# Shaping an antibody against a DUF302 protein

An aspartate sits in a short loop between two strands of the target, a DUF302 domain-containing protein from Burkholderiales. An alanine lies beside it, with an arginine and two tryptophans on the flanking strands. The binder is an antibody Fv, made of heavy-chain (HC) and light-chain (LC) variable domains.

Target sequence: MSADSKEGTHDNGVVTVASTQGALATADKLEALIRARGLTLFARIDFSGDAARAGLAMPPSQLLVFGNPQAGTPLMQAVPTAALDLPLKVLAWEDADGRAWLSYNAPDYLRARHGLDAGFMKPLSGVVALVEAALKAS

Starting design: VH: EVKLQESGAELVKPGASVKLSCKASGYTFTDYAIDWVKQRPGQGLEWIGNIDPGNGNTNYNEKFKNKATLTVDTSSSTAYMQLSSLTSDDSAVYYCARSPVYSRPRIHNVMEFWGQGTSVTVSS VL: DIVMTQSQKFMSTSVGDRVSITCKASQNVGWSVSWYQQKPGKSPKPLIYWISIRLTGVPDRFTGSRSGTDFTLTISNVQSEDLADYFCEQSYRGRYTFGAGTKLELK

Structure prediction before any mutation:
């Protein structure tokens, strides 16, 4: 069982914060923010919907894959394997009690994992501002 | 290896108090809650409450709010339960168990690891 | 308070049989239902959480399911080591209640 702290004491690099809305509403808000900021939404994966189509059930869980090729391409040029963790992504999900959460890979984790220069922190950190915006504007 | 080691059996008189301990090892003590569970002989399980060692917050079953007091000592990774004003109804085995902290995101809600239990006998 | 009702206090079975232990929640508990096994003189041991997910090391003959607020632990191909008490448990919103338990006895 993994620790679920955003303080970074766990080495899995996952940041998780409470959402102010249900997972679907949070994902809808994130999508709207992505588009309003001129970012590209590459995919919106509905894990719970996919489960339902296979005759299985799980709480709501949606992954938004987004980014800006102008920002992401230099990272992949520098370290091609960084593409395993790009474009950036954020998960909106509900736990067993129906509480909603947002999760994403910490920018510091991604940078260290792929040996990226400190100058790449700004493009990697775009997910943090997006998540903060989604939590404030209801 | 996660381990919860409970204190030894207690024989106590009615009206007294007793303090049970649960020493945790094999994990970061402040990352999980400690739950306490009562089981009278031949009977089912009753949840008493839990404590978050990270901040000391407690959550009690209303039936036990005036019976049990939960505390922790983070420096020794030990949780405590004090039972007050003991009666024969308090004679039971008491377990500590580890569960996720409710206020945090969690993978599951299960009490995954349990202590061996402490027998408390209230006898005049 | 959420009540978890196990209407069968005792069940007798034979090795190789299939047995189902039922538990009814008094209200919606989301996905927050677990099953525990307790052998004589031992601490409870979790078997299943999230209604149907087995903990590591639990044999696949143990399965959990739901129909509304009715929950079922099924043991297929019962083994002699399955002699134990079985408890359902809800943990909805950080409050825990257990069923009264079902004792599985081998004939």
């Amino acid at each position: 069982m993994s620790a679920d702290s955003k303080e970074g004491t766990h080495d899995n690099g996952v940041v998780t914060v409470a959402s102010t809305q249900g997972a679907l509403a949070t994902a809808d808000k994130l999508e709207a923010l992505i588009r309003a900021r001129g970012l590209t939404l590459f995919a919106r994966i509905d894990f719970s919907g996919d489960a339902a189509r296979a005759g299985l059930a799980m709480p709501p869980s949606q992954l938004l894959v987004f980014g800006n090729p102008q920002a992401g391409t230099p990272l992949m040029q520098a370290v091609p394997t960084a593409a395993l963790d790009l474009p950036l992504k954020v998960l909106a999900w509900e736990d067993a009690d129906g509480r909603a959460w947002l999760s994403y890979n910490a920018p510091d984790y991604l940078r260290a994992r792929h040996g990226l220069d400190a100058g790449f922190m700004k493009p990697l950190s775009g997910v943090v501002a997006l998540v903060e915006a989604a939590l404030k504007a209801s | 290896e996660v381990k919860l080691q409970e204190s030894g059996a207690e024989l106590v008189k009615p009206g007294a108090s007793v303090k049970l301990s649960c020493k945790a090892s094999g994990y970061t003590f402040t990352d999980y809650a400690i739950d306490w569970v009562k089981q009278r002989p031949g009977q089912g399980l009753e949840w008493i409450g839990n404590i978050d060692p990270g901040n000391g917050n407690t959550n009690y079953n209303e039936k036990f709010k005036n019976k049990a007091t939960l505390t922790v000592d983070t420096s020794s990774s030990t949780a405590y339960m004090q039972l007050s004003s003991l009666t024969s109804d308090d004679s039971a085995v008491y377990y500590c168990a580890r569960s996720p902290v409710y206020s945090r995101p969690r993978i599951h809600n299960v009490m995954e690891f349990w202590g061996q239990g402490t027998s408390v006998t209230v006898s005049s | 308070d959420i009540v978890m009702t196990q209407s069968q206090k005792f069940m007798s079975t034979s090795v190789g049989d299939r047995v189902s232990i039922t538990c009814k929640a008094s209200q919606n508990v989301g996905w927050s239902v677990s099953w525990y096994q307790q052998k004589p003189g031992k601490s409870p041991k979790p078997l299943i959480y999230w209604i149907s997910i087995r903990l590591t090391g639990v044999p696949d003959r143990f399965t959990g399911s739901r129909s509304g607020t009715d929950f079922t632990l099924t043991i297929s191909n019962v083994q002699s080591e399955d002699l134990a008490d079985y408890f359902c448990e809800q943990s909805y919103r950080g409050r825990y209640t257990f069923g009264a338990g079902t004792k599985l006895e081998l004939k």

Every structure and every effect on binding here comes from a model, and nothing has been tested at the bench. Numbering is sequential along each chain. Each variant is compared with the parent sequence, the best design so far. The first parent has no reliably predicted pose on the target.

## HC Asn109→Trp

What does a large aromatic side chain do in CDR-H3, the third heavy-chain binding loop?

Result: Predicted binding is weaker, and Asn stays. Neither version settles into a dependable pose, so contacts cannot explain the difference.

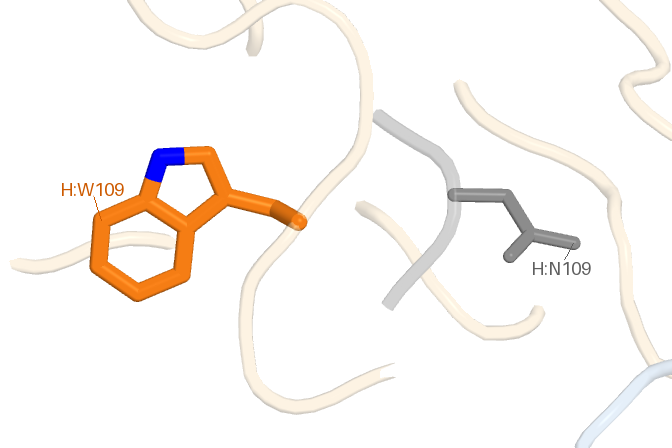
HC Asn109→Trp, with the old side chain gray and the new one orange; target residues, blue in the close-ups, are too distant to appear here. Each close-up shows one of several predicted models, with close polar atoms joined by dashes; the text counts only contacts that most of the models share.

## LC Gly30→Lys

What happens when a glycine in CDR-L1 gives way to a long, positive side chain?

Result: The substitution is expected to help, and it joins the parent sequence. A credible pose emerges, with LC Lys30 resting against target Asp97. Positive charge plausibly suits this acidic loop, although no salt bridge is seen between the two.

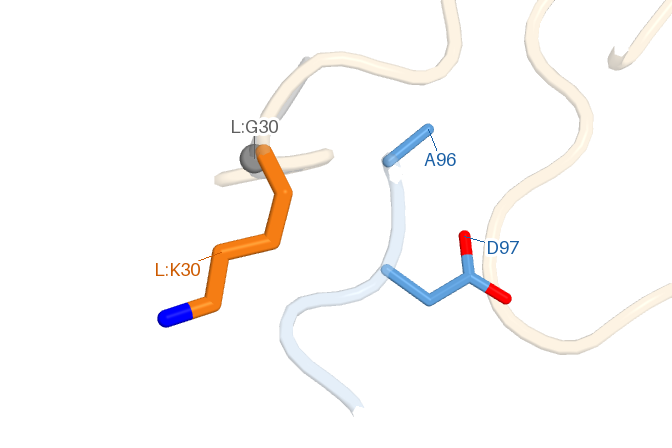
LC Gly30→Lys beside target Ala96 and Asp97.

## LC Ser32→Glu

How does a negative charge fare two positions along?

Result: It is predicted to destabilize the complex severely, so Ser remains. LC Ser32 hydrogen-bonds to target Asp97 and to the backbone of target Ala96. With Glu, the pose becomes uncertain. The longer side chain probably crowds the loop and repels the aspartate.

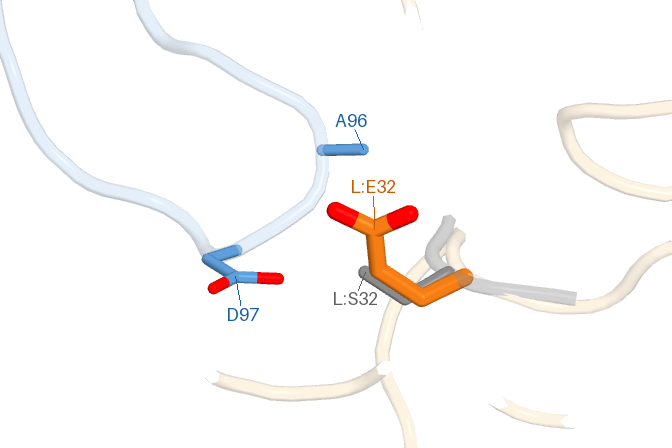
LC Ser32→Glu with target Ala96 and Asp97.

## HC Pro105→Gly and HC Arg106→Gly

What follows from placing two glycines in the middle of CDR-H3?

Result: This variant comes out far behind in the prediction and is dropped. In the parent, HC Pro105 lies against target Thr16, Trp93 and Trp101. HC Arg106 forms a salt bridge with target Asp97, despite the like charge of target Arg99 nearby. The glycines leave no clear pose. Lost packing, lost charge and a looser backbone could all contribute.

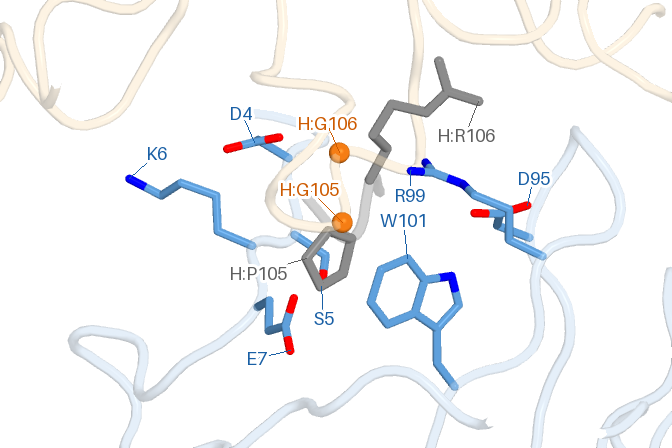
HC Pro105→Gly and HC Arg106→Gly with nearby target residues, including Asp95, Arg99 and Trp101.

## HC Tyr102→Leu and LC Ser91→Val

What is the effect of an aliphatic side chain in each of CDR-H3 and CDR-L3?

Result: The pair is predicted to be tolerated, with no real gain, and the parent stands. Like Tyr, HC Leu102 packs against target Arg99 and hydrogen-bonds to it through the backbone. LC residue 91 only grazes target Asp97 either way.

The pose shifts, giving HC Arg104 and Arg106 new backbone hydrogen bonds. Meanwhile, LC Trp31 loses its backbone bond to target Ala96 and LC Lys30 leaves target Asp97. Gains and losses may cancel.

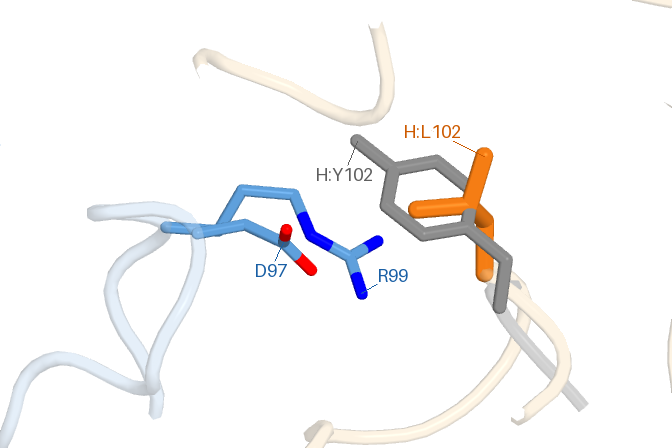
HC Tyr102→Leu next to target Asp97 and Arg99.

## HC Arg106→His and LC Trp31→Asp

How does the complex respond to a histidine in CDR-H3 and an aspartate in CDR-L1?

Result: Predicted binding is much weaker, and neither substitution is kept. LC Trp31 normally covers target Ala57, Met58, Pro59 and Ala96, a nonpolar patch that a small, charged Asp is poorly suited to. His is shorter than Arg and mostly neutral, so it is unlikely to replace the salt bridge to target Asp97. No trustworthy pose remains, and the two effects cannot be separated.

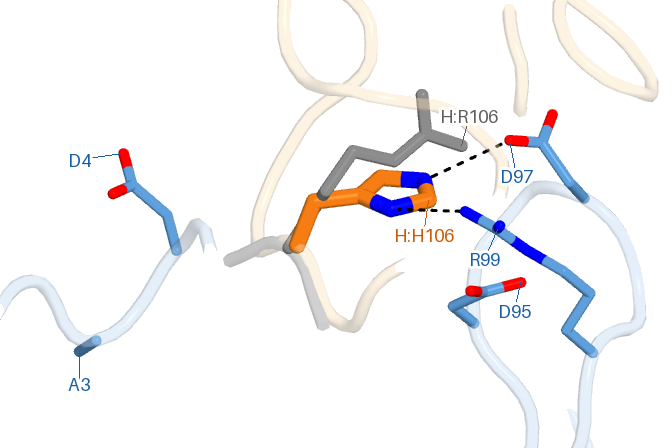
HC Arg106→His near target residues including Asp95, Asp97 and Arg99.

## HC Asn109→Pro

What does proline, whose ring restricts the backbone, do at this CDR-H3 position?

Result: It is predicted to stabilize the complex and is carried forward. Both Asn and Pro pack against target Ala96, but the pose moves. HC Arg104 gives up its contact with target Ser5 and gains a backbone hydrogen bond to target Arg99. The backbone of HC Arg106 now bonds to target Asp95 and Ala96. Proline may favor a loop shape that fits this stretch of the target.

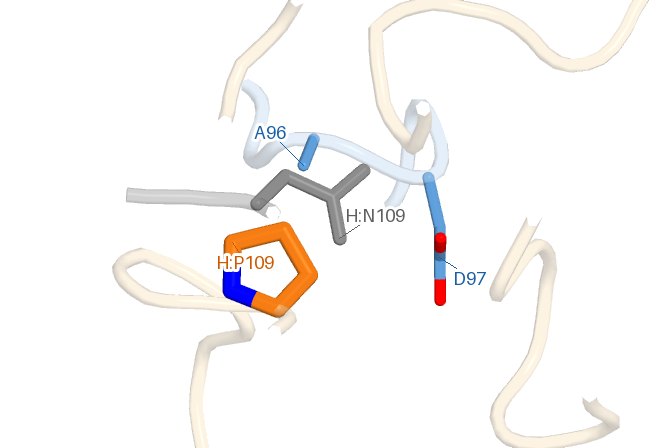
HC Asn109→Pro beside target Ala96 and Asp97.

## HC Arg98→Glu and HC Pro109→Asn

What if the charge at the base of CDR-H3 is reversed while Asn returns to position 109?

Result: The combination is expected to hurt, so the parent keeps Arg and Pro. HC residue 98 has no lasting target contact in either form, and HC Asn109 merely brushes target Ala96. As the pose shifts, HC Arg106 loses both backbone bonds and HC Ile107 leaves target Trp93, while HC Asp31 gains a hydrogen bond to target Thr9. This fits a shaping role for proline, though the charge reversal may contribute.

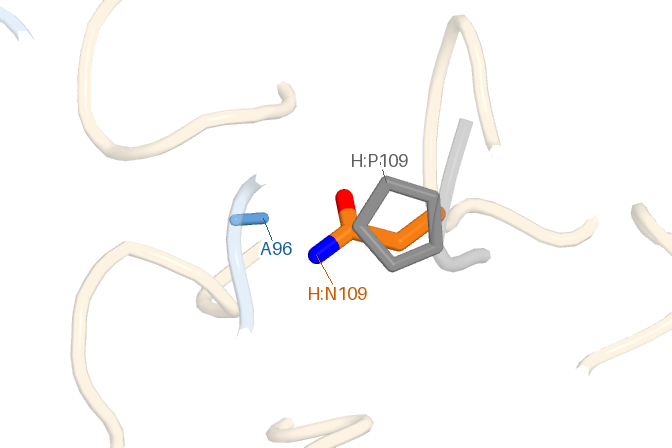
HC Pro109→Asn with target Ala96.

## HC Ala33→Gly and HC Tyr102→Phe

Does removing a methyl group from CDR-H1 and a hydroxyl from CDR-H3 matter?

Result: Predicted binding is essentially unchanged, and the parent is retained. HC residue 33 makes no steady contact before or after. HC Phe102 keeps the packing and backbone bond that Tyr makes with target Arg99. HC Arg106 and LC Arg93 gain packing against target Asp97, without a net benefit.

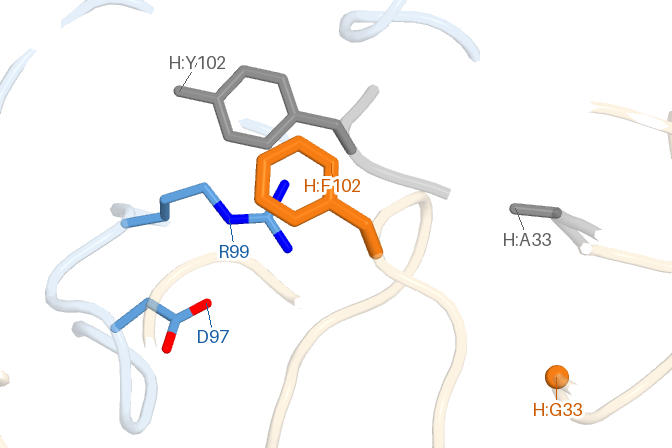
HC Tyr102→Phe and HC Ala33→Gly, shown with target Asp97 and Arg99.

## HC Tyr102→Phe and HC His108→Arg

How does the same Phe fare alongside an extra arginine in CDR-H3?

Result: This variant comes out ahead in the prediction and becomes the parent sequence. HC Phe102 meets target Arg99 as Tyr does, and neither His nor Arg at HC 108 holds a target contact. The pose shifts, and HC Arg106 and LC Arg93 again pack against target Asp97. The previous variant gains that packing too, so it does not explain the improvement. Longer-range attraction to the acidic loop is one possibility.

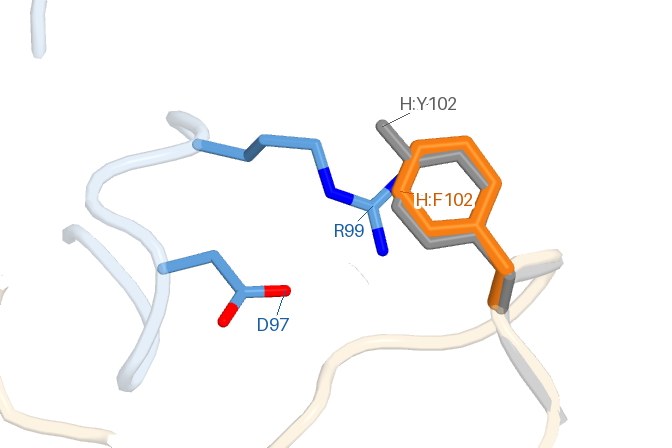
HC Tyr102→Phe near target Asp97 and Arg99.

## HC Met111→Leu and LC Ser32→Thr

What comes of two conservative substitutions, one in CDR-H3 and one in CDR-L1?

Result: Together they are predicted to be advantageous, and both enter the parent. LC Thr32 packs against target Ala96 and Asp97, where Ser made hydrogen bonds. Its extra methyl group may fit snugly without the length or charge of Glu. HC residue 111 has no steady target contact as Met or Leu, but could act indirectly, so the gain belongs to the pair.

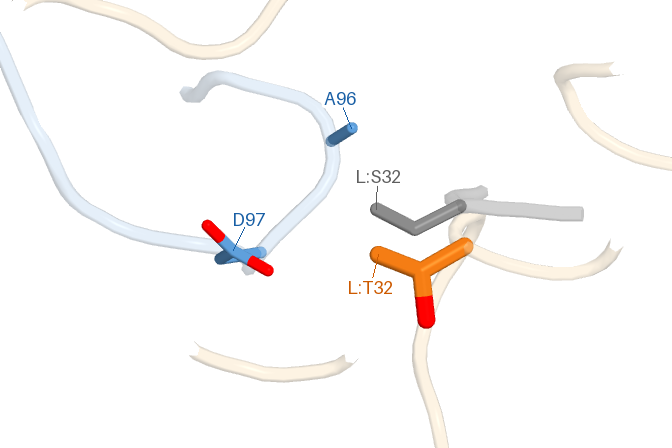
LC Ser32→Thr beside target Ala96 and Asp97.

## HC Ile107→Glu and HC Pro109→Ser

How do two polar side chains behave in place of nonpolar ones in CDR-H3?

Result: The pair is predicted to be highly damaging and is discarded. HC Glu107 still lies against target Trp93, but a carboxylate is probably a poorer partner than Ile for that ring. HC Ser109 scarcely reaches target Ala96 and lacks proline's rigidity. Either change could dominate, and new packing between HC Arg106 and target Asp95 does not compensate.

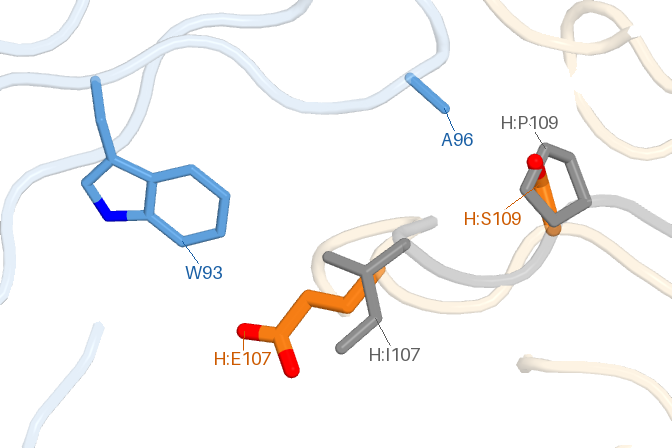
HC Ile107→Glu and HC Pro109→Ser with target Trp93 and Ala96.

## HC Phe102→Tyr

What does restoring the hydroxyl do on its own?

Result: The prediction hardly moves, and Phe stays. Both rings pack against target Arg99 and keep the backbone hydrogen bond. This suggests that the earlier gain from pairing HC Phe102 with HC Arg108 comes mainly from the arginine.

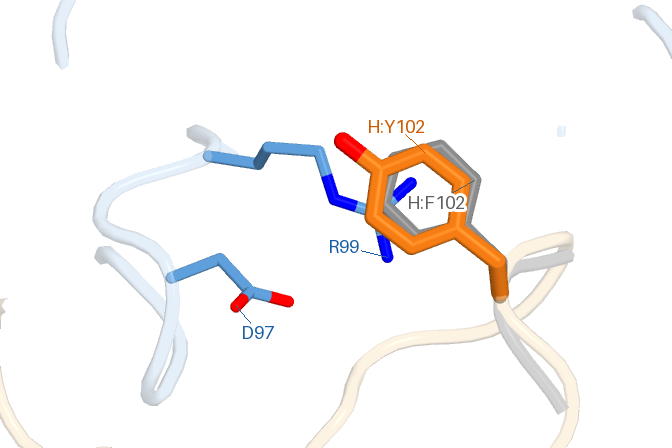
HC Phe102→Tyr alongside target Asp97 and Arg99.

## HC Arg106→Val

What happens when this position alone becomes short, branched and uncharged?

Result: Predicted binding is far weaker, so Arg is retained. HC Val106 preserves the backbone bonds to target Asp95 and Ala96 but loses both the packing and the salt bridge with target Asp97. That points to the arginine side chain as a major contributor, consistent with the earlier Gly and His variants.

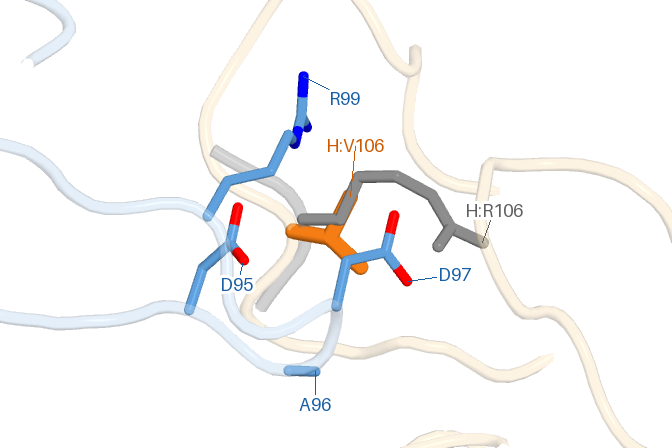
HC Arg106→Val with target Asp95, Ala96, Asp97 and Arg99.

## LC Ser91→His

How does an imidazole ring fare at this CDR-L3 position?

Result: The variant falls behind in the prediction, and Ser stays. Both residues make only glancing contact with target Asp97, so the contacts offer no explanation. The ring may crowd neighboring antibody residues.

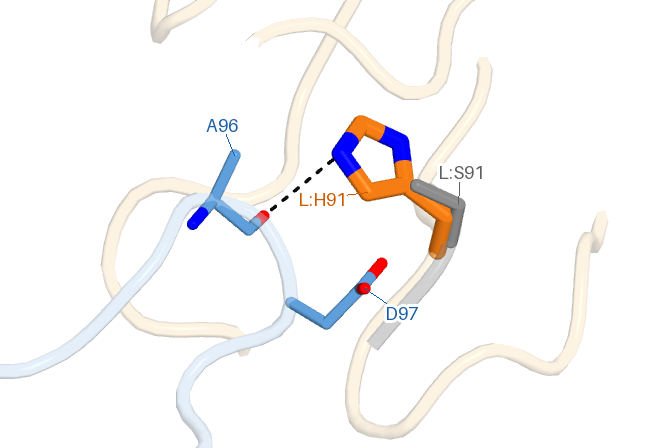
LC Ser91→His near target Ala96 and Asp97.

## The final design

The best design overall is the parent formed by HC Met111→Leu and LC Ser32→Thr. It also carries LC Gly30→Lys, HC Asn109→Pro, HC Tyr102→Phe and HC His108→Arg. Its predicted binding is much stronger than that of the starting design, and its interface is modelled with confidence.

Final sequence: VH: EVKLQESGAELVKPGASVKLSCKASGYTFTDYAIDWVKQRPGQGLEWIGNIDPGNGNTNYNEKFKNKATLTVDTSSSTAYMQLSSLTSDDSAVYYCARSPVFSRPRIRPVLEFWGQGTSVTVSS VL: DIVMTQSQKFMSTSVGDRVSITCKASQNVKWTVSWYQQKPGKSPKPLIYWISIRLTGVPDRFTGSRSGTDFTLTISNVQSEDLADYFCEQSYRGRYTFGAGTKLELK

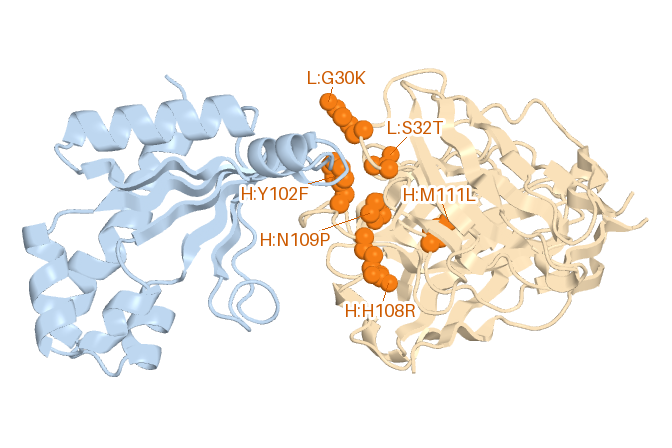
The whole final complex, with the target pale blue, the binder pale orange and side chains that differ from the start as orange spheres.

## What this target wants from a binder

The predictions favor a binder that surrounds target Ala96 and Asp97. HC Arg106 supplies a salt bridge and backbone bonds, while LC Lys30, Tyr92 and the small Thr32 pack against the aspartate. The backbone of LC Arg93 hydrogen-bonds to it. Arg also appears favored at HC 108, despite having no steady contact.

Around this center, the modelled interface is largely nonpolar. LC Trp31 and Trp50 cover target Pro59 and Ala96, HC Pro105 and Ile107 meet target Trp93, and HC Pro109 rests on target Ala96. HC 102 is more permissive, with Phe, Tyr and Leu all making the same contacts with target Arg99.

The predictions argue against replacing HC Arg106, or placing Glu at LC 32, Trp at HC 109 or His at LC 91. Acidic residues at LC 31, HC 98 and HC 107, and glycine at HC 105, also look unfavorable, though each is seen only alongside another substitution.